# Nanobody design against a Gemmatimonadota four helix bundle protein

Target, a four helix bundle protein from a Gemmatimonadota bacterium: MGVQSYRDLTVWNTAVQLTLEVYRITESFPQSERFGLTSQLRRAAVSVASNIAEGHARSTRGEYRHLLSIARGSAIEVEVQLFLAEQIGYVQSSTLVKARGHCTSVSRMITSLKRAL

Starting nanobody, numbered sequentially rather than by an antibody scheme: EVQLLESGGGLVQPGGSLRLSCAASGRTFSLYAMGWFRQAPGKGREFVATIEWIVDTTYYGDSVKGRFTISRDNSKNTAYLQMNSLRAEDTAVYYCAAGEFFLYVKEVDEENYYWGQGTQVTVSS

Structure prediction before any mutation:
């Protein structure tokens, strides 16, 4: 039973959904944040999916675990920056429910995947 | 540990509908995903649908997308598969699976998950 592509990973598909939510959420941020919090959030979200895919392509378990740790760090960065956006007043808590759920799911899936490696 | 009780199978004519249920009991506090897989006679196990319930994210196999809907009730220990517009090729034993998450959308290592005993769905005129 082989996995042929990172696109078959549930955690990667969840990271893609997180990225879509971050782009949707940040569309409502003030234009003054275009190169600030908007840019930082979007970069962190993209990094989650990118590092999962890169880790999956590596030939050793150690390299895979390392990139998964980086991806988990990026998911935490998204979580923190969404919290900051809420505290600043750019977004309401109800708007963040899906994105926060995806951050939680990604983090749990990465932790479990690393243990299985 | 965790037991899965499947129900709702049966005989139905083409174009008909069935609703499958899967109830989890036992040590369920670490379960965050459930899904359905099916196996027709002489064939391998095919992915049907999964739901992850932190945000109710769903995934569907290409052959059932648009016709089947997976859901769960608010108790978080029961999943449902609503099967509409049934076709002869949907005839199979349907197995519920549960775990902390499914590692792969379309394939699962049987050793890492809890499985039900299966319920027969037969689509025949």
């Amino acid at each position: 039973m082989g996995v042929q592509s990172y696109r078959d990973l549930t955690v990667w598909n969840t990271a893609v959904q997180l990225t879509l939510e971050v782009y949707r959420i940040t569309e409502s941020f003030p234009q003054s944040e275009r190169f600030g919090l908007t840019s930082q959030l979007r970069r962190a979200a993209v990094s989650v999916a990118s590092n999962i895919a890169e880790g999956h392509a590596r030939s050793t378990r150690g390299e895979y675990r390392h990139l998964l740790s980086i991806a988990r760090g990026s998911a935490i960065e998204v979580e923190v920056q969404l919290f900051l956006a809420e505290q600043i007043g750019y977004v309401q808590s109800s708007t963040l429910v899906k994105a926060r759920g995806h951050c939680t799911s990604v983090s749990r899936m990465i932790t479990s995947l690393k243990r299985a490696l | 540990e965790v037991q899965l009780l499947e129900s709702g199978g049966g005989l139905v004519q083409p174009g008909g509908s069935l609703r499958l249920s899967c109830a989890a009991s036992g040590r369920t506090f670490s379960l965050y995903a459930m899904g359905w897989f099916r196996q027709a006679p002489g064939k391998g196990r095919e992915f049907v649908a999964t739901i992850e319930w932190i945000v109710d994210t769903t995934y569907y196999g290409d052959s059932v997308k648009g016709r089947f809907t997976i859901s769960r009730d608010n108790s978080k220990n029961t999943a449902y598969l609503q099967m509409n517009s049934l076709r002869a090729e949907d005839t199979a034993v349907y197995y519920c699976a549960a775990g902390e998450f499914f590692l792969y959308v379309k394939e699962v290592d049987e050793e890492n998950y809890y499985w039900g005993q299966g319920t027969q769905v037969t689509v025949s005129s």

All structures and outcomes here were computed, and none was tested at the bench.

## Y59E

Y59E, in CDR2, was predicted to impair binding severely. Tyr59 had rested against target Thr10 and Asn13, and the mutant could not be placed reliably on the target. Glutamate's charge may be a poor substitute for a broad ring beside these uncharged residues. The starting design remained the current lead.

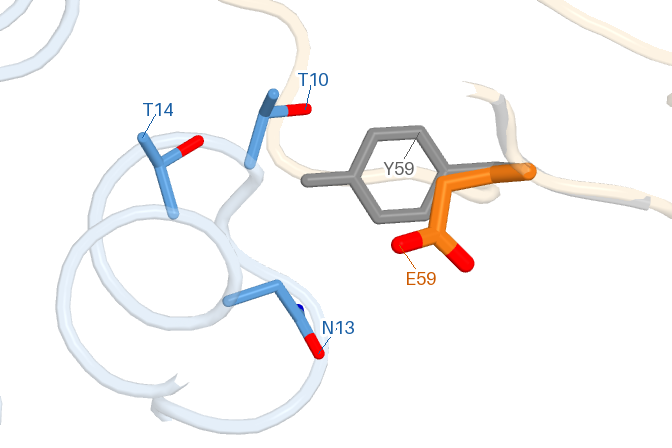
Y59E overlaid on the earlier pose, with the old side chain gray, the new one orange, and target Thr10, Asn13 and Thr14 blue. Dashes in these pictures mark polar contacts in a single prediction; the text follows the consensus of the predictions, so the two can differ.

## V105I

With V105I in CDR3, the predicted effect was positive. The backbone hydrogen bond to target Asp8 survived, while the side chain's contact moved from target Thr10 to Asn13, which binder Tyr59 released. Binder Tyr104 also met target Gln4. Isoleucine probably helped by reaching farther while keeping valine's branching near the backbone. This mutant became the current lead.

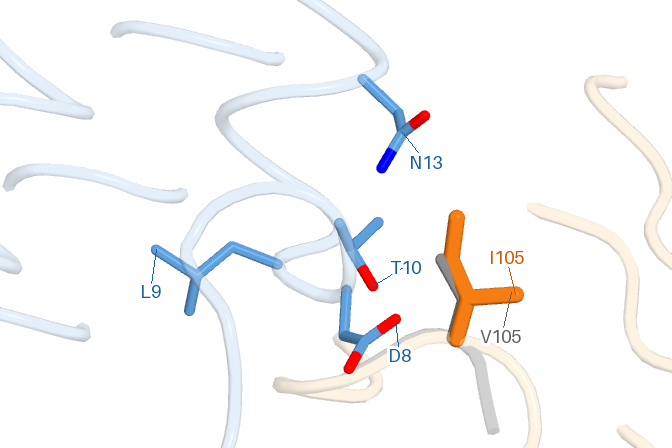
V105I beside target Asp8, Leu9, Thr10 and Asn13.

## W53S and T57D

The CDR2 mutant carrying W53S and T57D was expected to be a stronger binder. Trp53 had lacked a lasting contact, and Thr57 had only grazed target His102. Ser53 now hydrogen-bonded to target Arg108, and Asp57 to His102. The backbone of binder Leu31 also bonded to Arg108, as binder Tyr32 let go of it. Either new polar side chain could explain the gain, and both were carried forward.

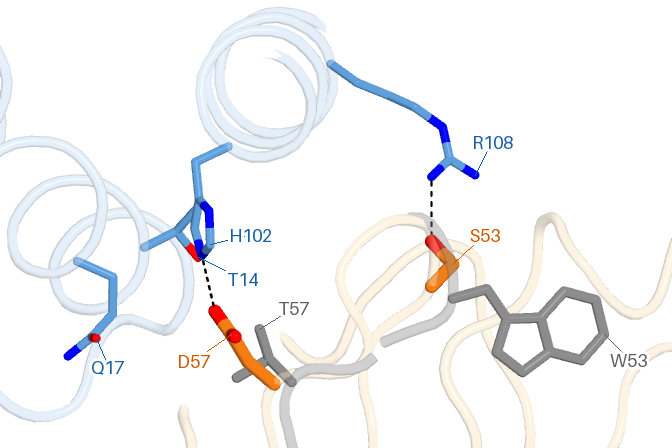
T57D and W53S with target Thr14, Gln17, His102 and Arg108.

## E52D

E52D, in CDR2, had a negative predicted effect. Glu52 had lain against target Thr10 and Met109, whereas Asp52 just brushed target Ser105. Despite some new packing elsewhere, binder Leu31 and Ser53 lost their hydrogen bonds to target Arg108, as did binder Glu100 to target Ser112. The charge was unchanged, so reach probably mattered. Glu52 stayed.

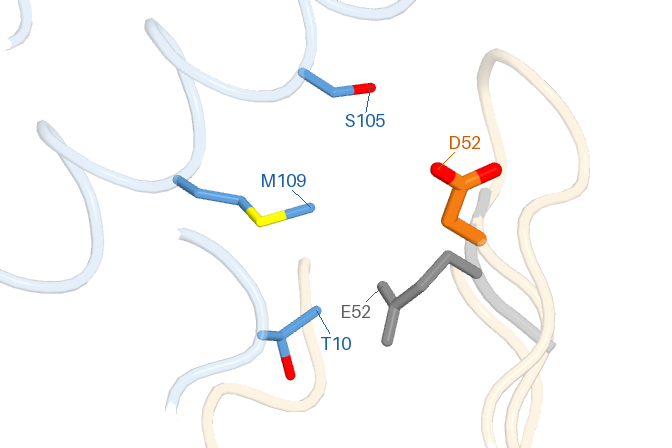
E52D near target Thr10, Ser105 and Met109.

## L31I and I105L

Together, L31I in CDR1 and I105L in CDR3 were predicted to impair binding greatly. No dependable complex emerged to compare with the earlier backbone bonds from Leu31 to target Arg108 and from Ile105 to target Asp8. Both edits move a side-chain branch, which may alter loop shape, but their effects could not be separated. Neither was kept.

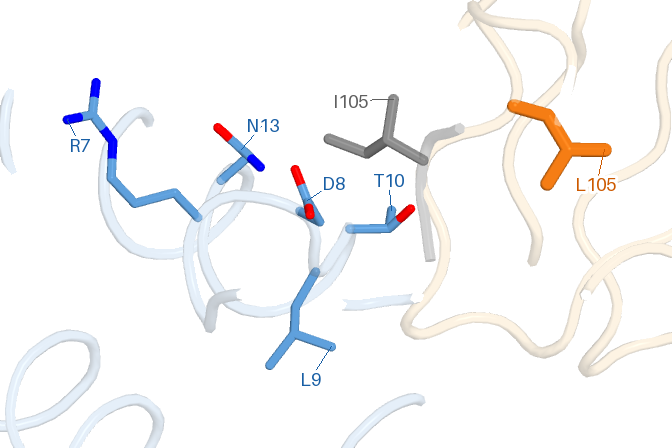
I105L with target Arg7, Asp8, Leu9, Thr10 and Asn13.

## G99A

The CDR3 edit G99A gave what was expected to be a much weaker binder. Gly99 had no persistent target contact, yet the mutant's placement became uncertain, so contacts did not explain the result. The base of the loop may need glycine's backbone freedom or lack room for a methyl group. Gly99 was retained.

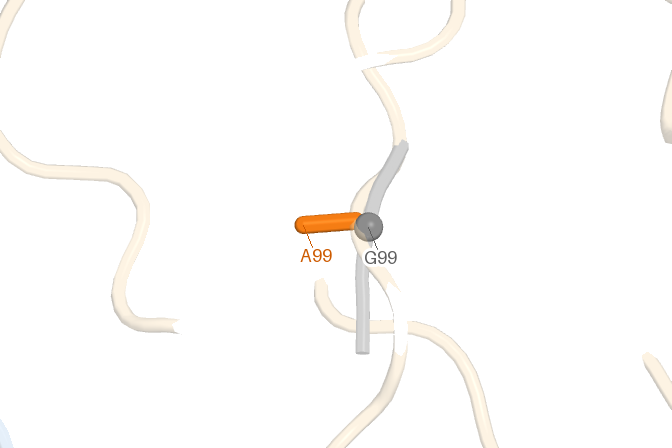
G99A overlaid on the earlier pose, with no target residue near enough to draw.

## L31E, V55N and E100S

For L31E, V55N and E100S, one in each CDR, the predicted effect was strongly negative. Val55 had covered target Gly101 and His102, and Asn55 added hydrogen bonds to His102 and the backbone of target Lys98. However, position 31 lost its bond to target Arg108, position 100 its bond to target Ser112, and binder Leu103 its contact with target Leu9. The new bonds apparently could not compensate, and the mutant was discarded.

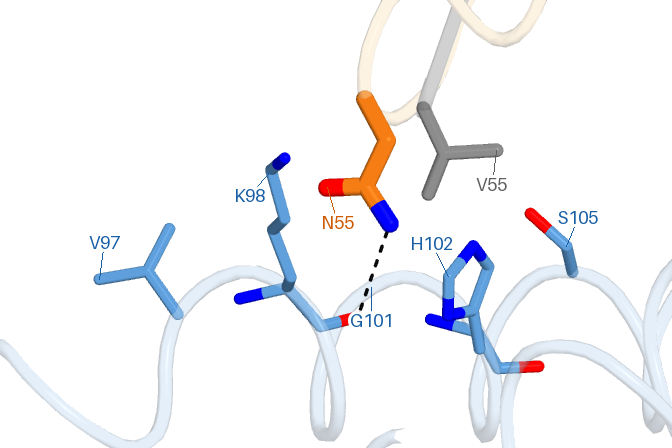
V55N among target Val97, Lys98, Gly101, His102 and Ser105.

## K106N

K106N, in CDR3, left predicted binding essentially unchanged. Lys106 had made no sustained contact, and Asn106 only skimmed target Gln4 and Asp8, consistent with little being lost or gained. The current lead kept its place.

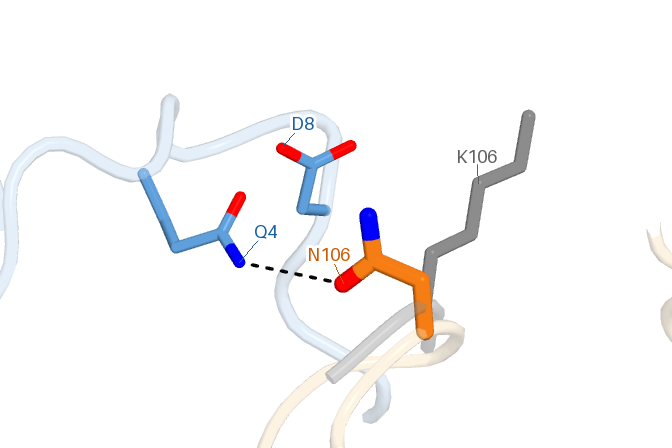
K106N near target Gln4 and Asp8.

## K106N, E107R and D109P

Combining K106N, E107R and D109P in CDR3 was predicted to improve binding greatly. Asn106 now hydrogen-bonded to target Asp8. Glu107 had merely brushed target Gln4, whereas Arg107 formed a salt bridge with Asp8. Position 109 had no regular contact before or after, and binder Tyr104 lost contacts with target Gln4 and His56.

Since K106N alone had been neutral, the gain seemed to require at least one of the other edits. Removing negative charge and offering Asp8 a positive partner was a plausible cause, though proline may also have stiffened the loop. All three edits entered the current lead.

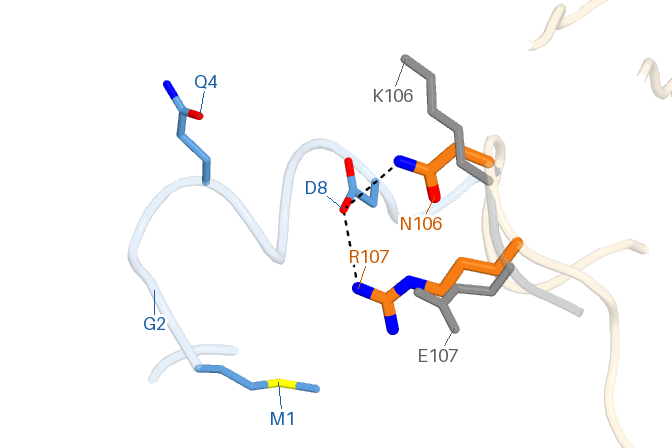
E107R and K106N with target Met1, Gly2, Gln4 and Asp8.

## V55G and L103I

A far weaker binder was expected from V55G in CDR2 with L103I in CDR3. The nanobody shifted, and both positions lost steady contact. Val55 had covered target Gly101 and His102, while Leu103 had nestled against target Leu9 and Leu113 and bonded through its backbone to target Thr10. Losing the valine side chain or reshaping the leucine could each have loosened the fit. Both edits were dropped.

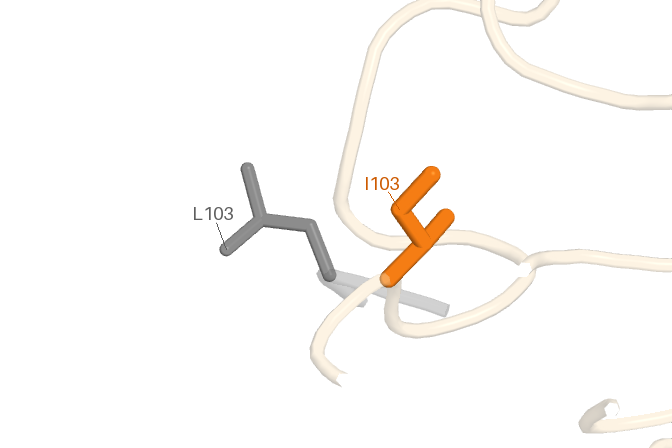
L103I with the old binder overlaid on the new pose and no target residue near enough to draw.

## L31Y, D57P and Y104W

L31Y, D57P and Y104W, spread across the CDRs, were predicted to impair binding sharply. Tyr31 remained marginal at target Arg108, and Trp104 kept tyrosine's contacts with target Asp8 and Leu9. The clearest change was at target His102, which lost both the hydrogen bond from position 57 and its contact with binder Val55. Proline's side chain cannot form that bond, making D57P a suspect, although it was not isolated. The current lead stood.

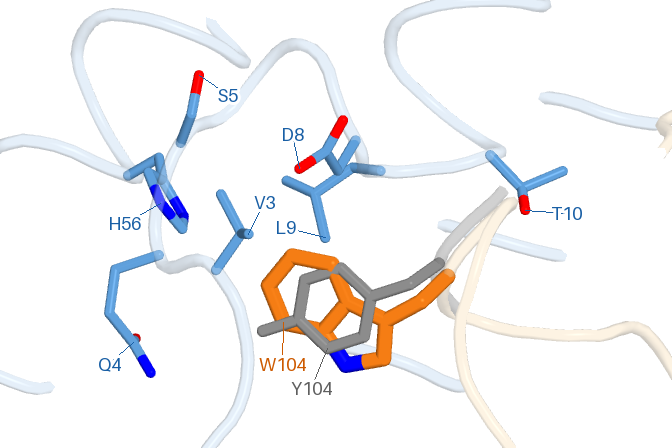
Y104W with nearby target residues including Gln4, Asp8, Leu9 and His56.

## D57S and F102V

Pairing D57S in CDR2 with F102V in CDR3 had a large negative predicted effect and left the binding arrangement unresolved. Asp57 had hydrogen-bonded to target His102, which serine might not reach. Phe102 had bonded to target Thr10 through its backbone, so its ring may instead have supported the loop. Neither edit was adopted.

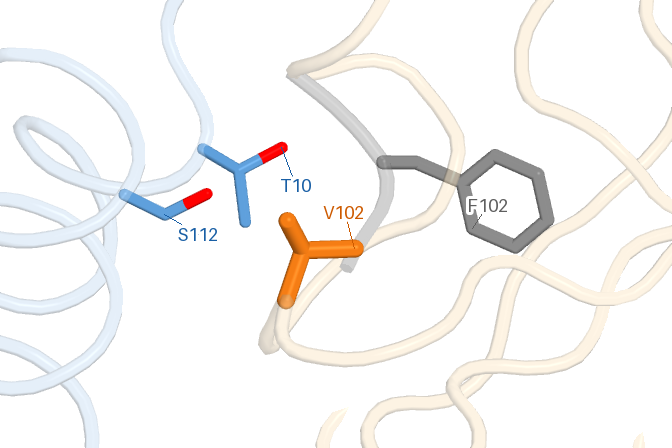
F102V overlaid on the earlier pose, with target Thr10 and Ser112.

## Y104L

On its own, Y104L in CDR3 was predicted to impair binding substantially. Tyr104 had lain across target Asp8 and Leu9, but Leu104 met target Thr10 in a displaced complex. Binder Glu100 and Phe101 both lost target Ser112. Tryptophan had preserved the Asp8 and Leu9 contacts, suggesting that they need a flat aromatic surface. Tyr104 stayed.

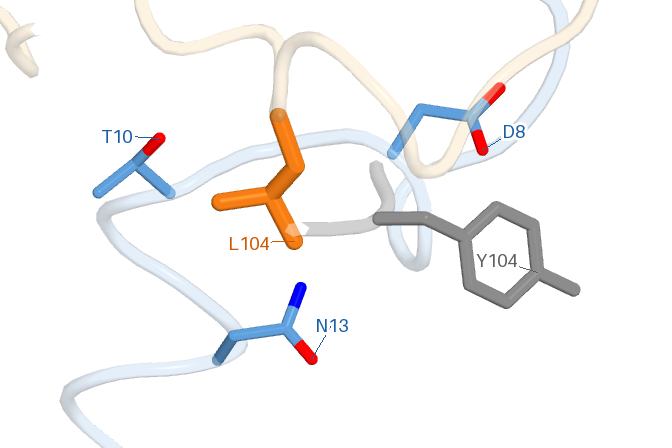
Y104L with target Asp8, Thr10 and Asn13, the old binder overlaid on the new pose.

## I54T, F102N and R107N

The mutant with I54T in CDR2 and F102N and R107N in CDR3 was expected to be a much weaker binder. It found no convincing position on the target. The edits removed a nonpolar side chain from target Gly101 and Arg108, the ring of binder Phe102, and the charge paired with target Asp8. Any of these could have mattered, and none was kept.

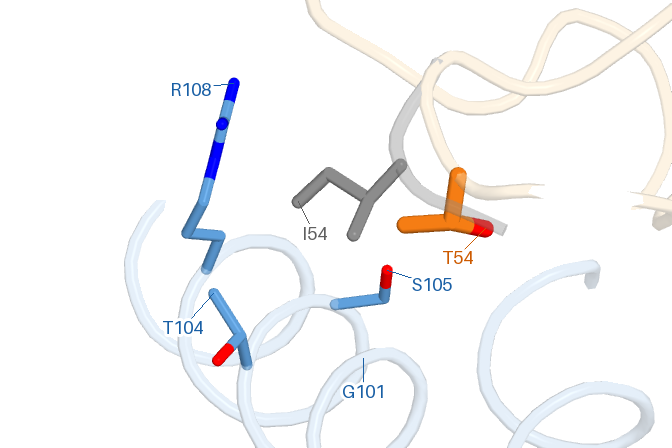
I54T overlaid on the earlier pose, with target Gly101, Thr104, Ser105 and Arg108.

## V55Y, E100S and I105Q

With V55Y in CDR2 and E100S and I105Q in CDR3, the predicted effect was heavily negative. No trustworthy complex was obtained. Glu100 had by then paired with target Arg115 as well as Ser112, and serine cannot make a salt bridge. Tyr55 might also have crowded target Gly101 and His102, while Gln105 replaced a branched nonpolar contact with target Thr10 and Asn13. The mutant was set aside.

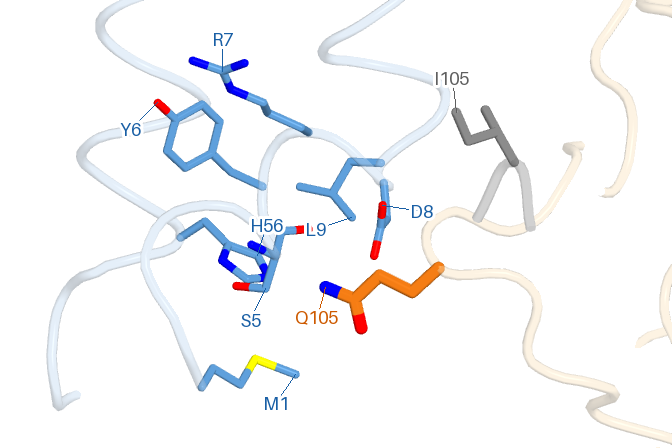
I105Q overlaid on the earlier pose, with target residues including Arg7, Asp8, Leu9 and His56.

## I54V, F102Y and I105T

I54V in CDR2, together with F102Y and I105T in CDR3, was predicted to impair binding severely. The nanobody could not be positioned with any certainty. Shortening both isoleucines may have thinned the packing at target Gly101 and Arg108 and around target Asn13, while Tyr102 introduced a hydroxyl to accommodate. The cause remained open, and the current lead was unchanged.

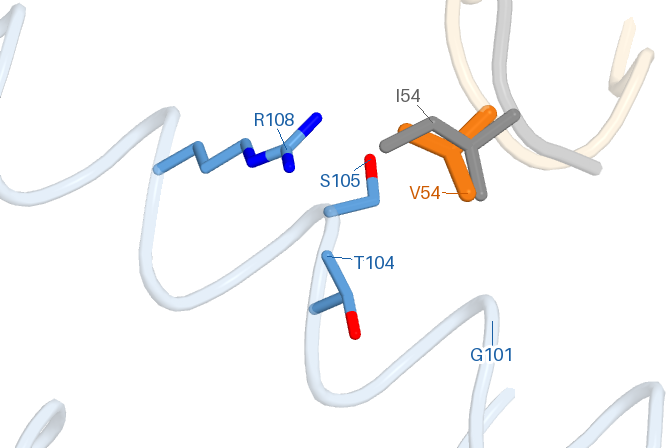
I54V beside target Gly101, Thr104, Ser105 and Arg108.

## E100M and F101W

The CDR3 pair E100M and F101W yielded a binder expected to be far weaker. Trp101 kept phenylalanine's contacts with target Met109 and Ser112, reached target Leu113 and hydrogen-bonded to Ser112. Met100, however, lost glutamate's bonds to Ser112 and target Arg115 and only grazed target Arg108. The lost charge may have outweighed the added contact, though neither edit was tried alone. Both were discarded.

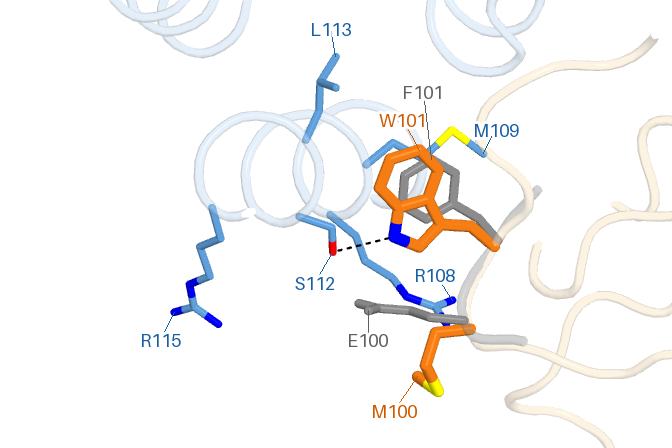
F101W and E100M with target Arg108, Met109, Ser112, Leu113 and Arg115.

## Y59F, F101E and L103Y

For Y59F in CDR2 with F101E and L103Y in CDR3, the predicted effect was strongly negative. Phe59 still met target Asn13 and added Thr10. Glu101 retained target Met109 but lost Ser112. Tyr103 kept backbone pairing with Thr10 but left target Leu9 and Leu113 for Ser112. A charge and a bulkier polar ring probably suited this hydrophobic patch poorly. The edits were not kept.

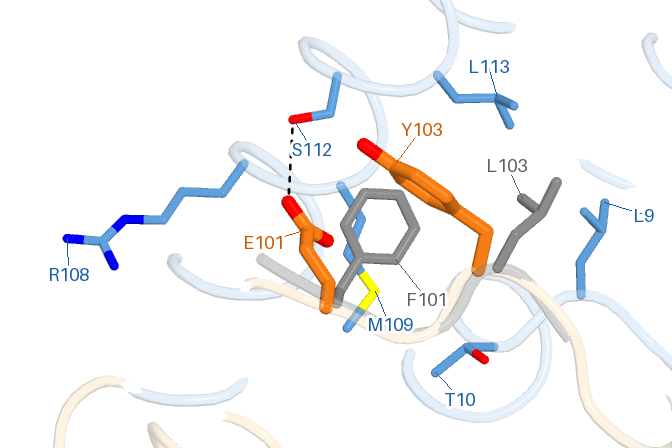
L103Y and F101E with target Leu9, Thr10, Arg108, Met109, Ser112 and Leu113.

## What the predictions favor

The best design carried W53S, T57D, V105I, K106N, E107R and D109P. It had a confidently modelled interface and was expected to be a much stronger binder than the starting nanobody.

Final sequence: EVQLLESGGGLVQPGGSLRLSCAASGRTFSLYAMGWFRQAPGKGREFVATIESIVDDTYYGDSVKGRFTISRDNSKNTAYLQMNSLRAEDTAVYYCAAGEFFLYINRVPEENYYWGQGTQVTVSS

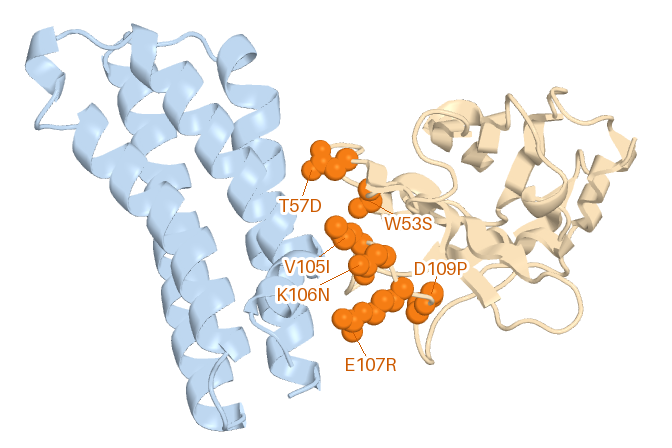
The final complex, with the target pale blue, the binder pale orange and side chains that differ from the start as orange spheres.

The predictions favored a CDR3 whose backbone, at positions 102, 103 and 105, bonded to target Thr10 and Asp8. Nonpolar Phe101 and Leu103 covered target Leu9, Met109 and Leu113, with aromatic Tyr104 and branched Ile105 alongside. Charges flanked this core: binder Glu100 faced target Arg115, and binder Arg107 joined Asn106 at target Asp8.

In CDR2, the favored side chains were a long glutamate at 52, nonpolar Ile54 and Val55 over target Gly101, aspartate at 57 for target His102, and a ring at 59 against target Asn13.

The clearest edits to avoid, each unfavorable alone, were shortening Glu52, putting glutamate at 59, enlarging Gly99 and replacing the ring at 104 with leucine. Every mutant that altered Glu100, Phe102 or Leu103 was also predicted to bind far more weakly, but each carried other edits, so those preferences were less certain.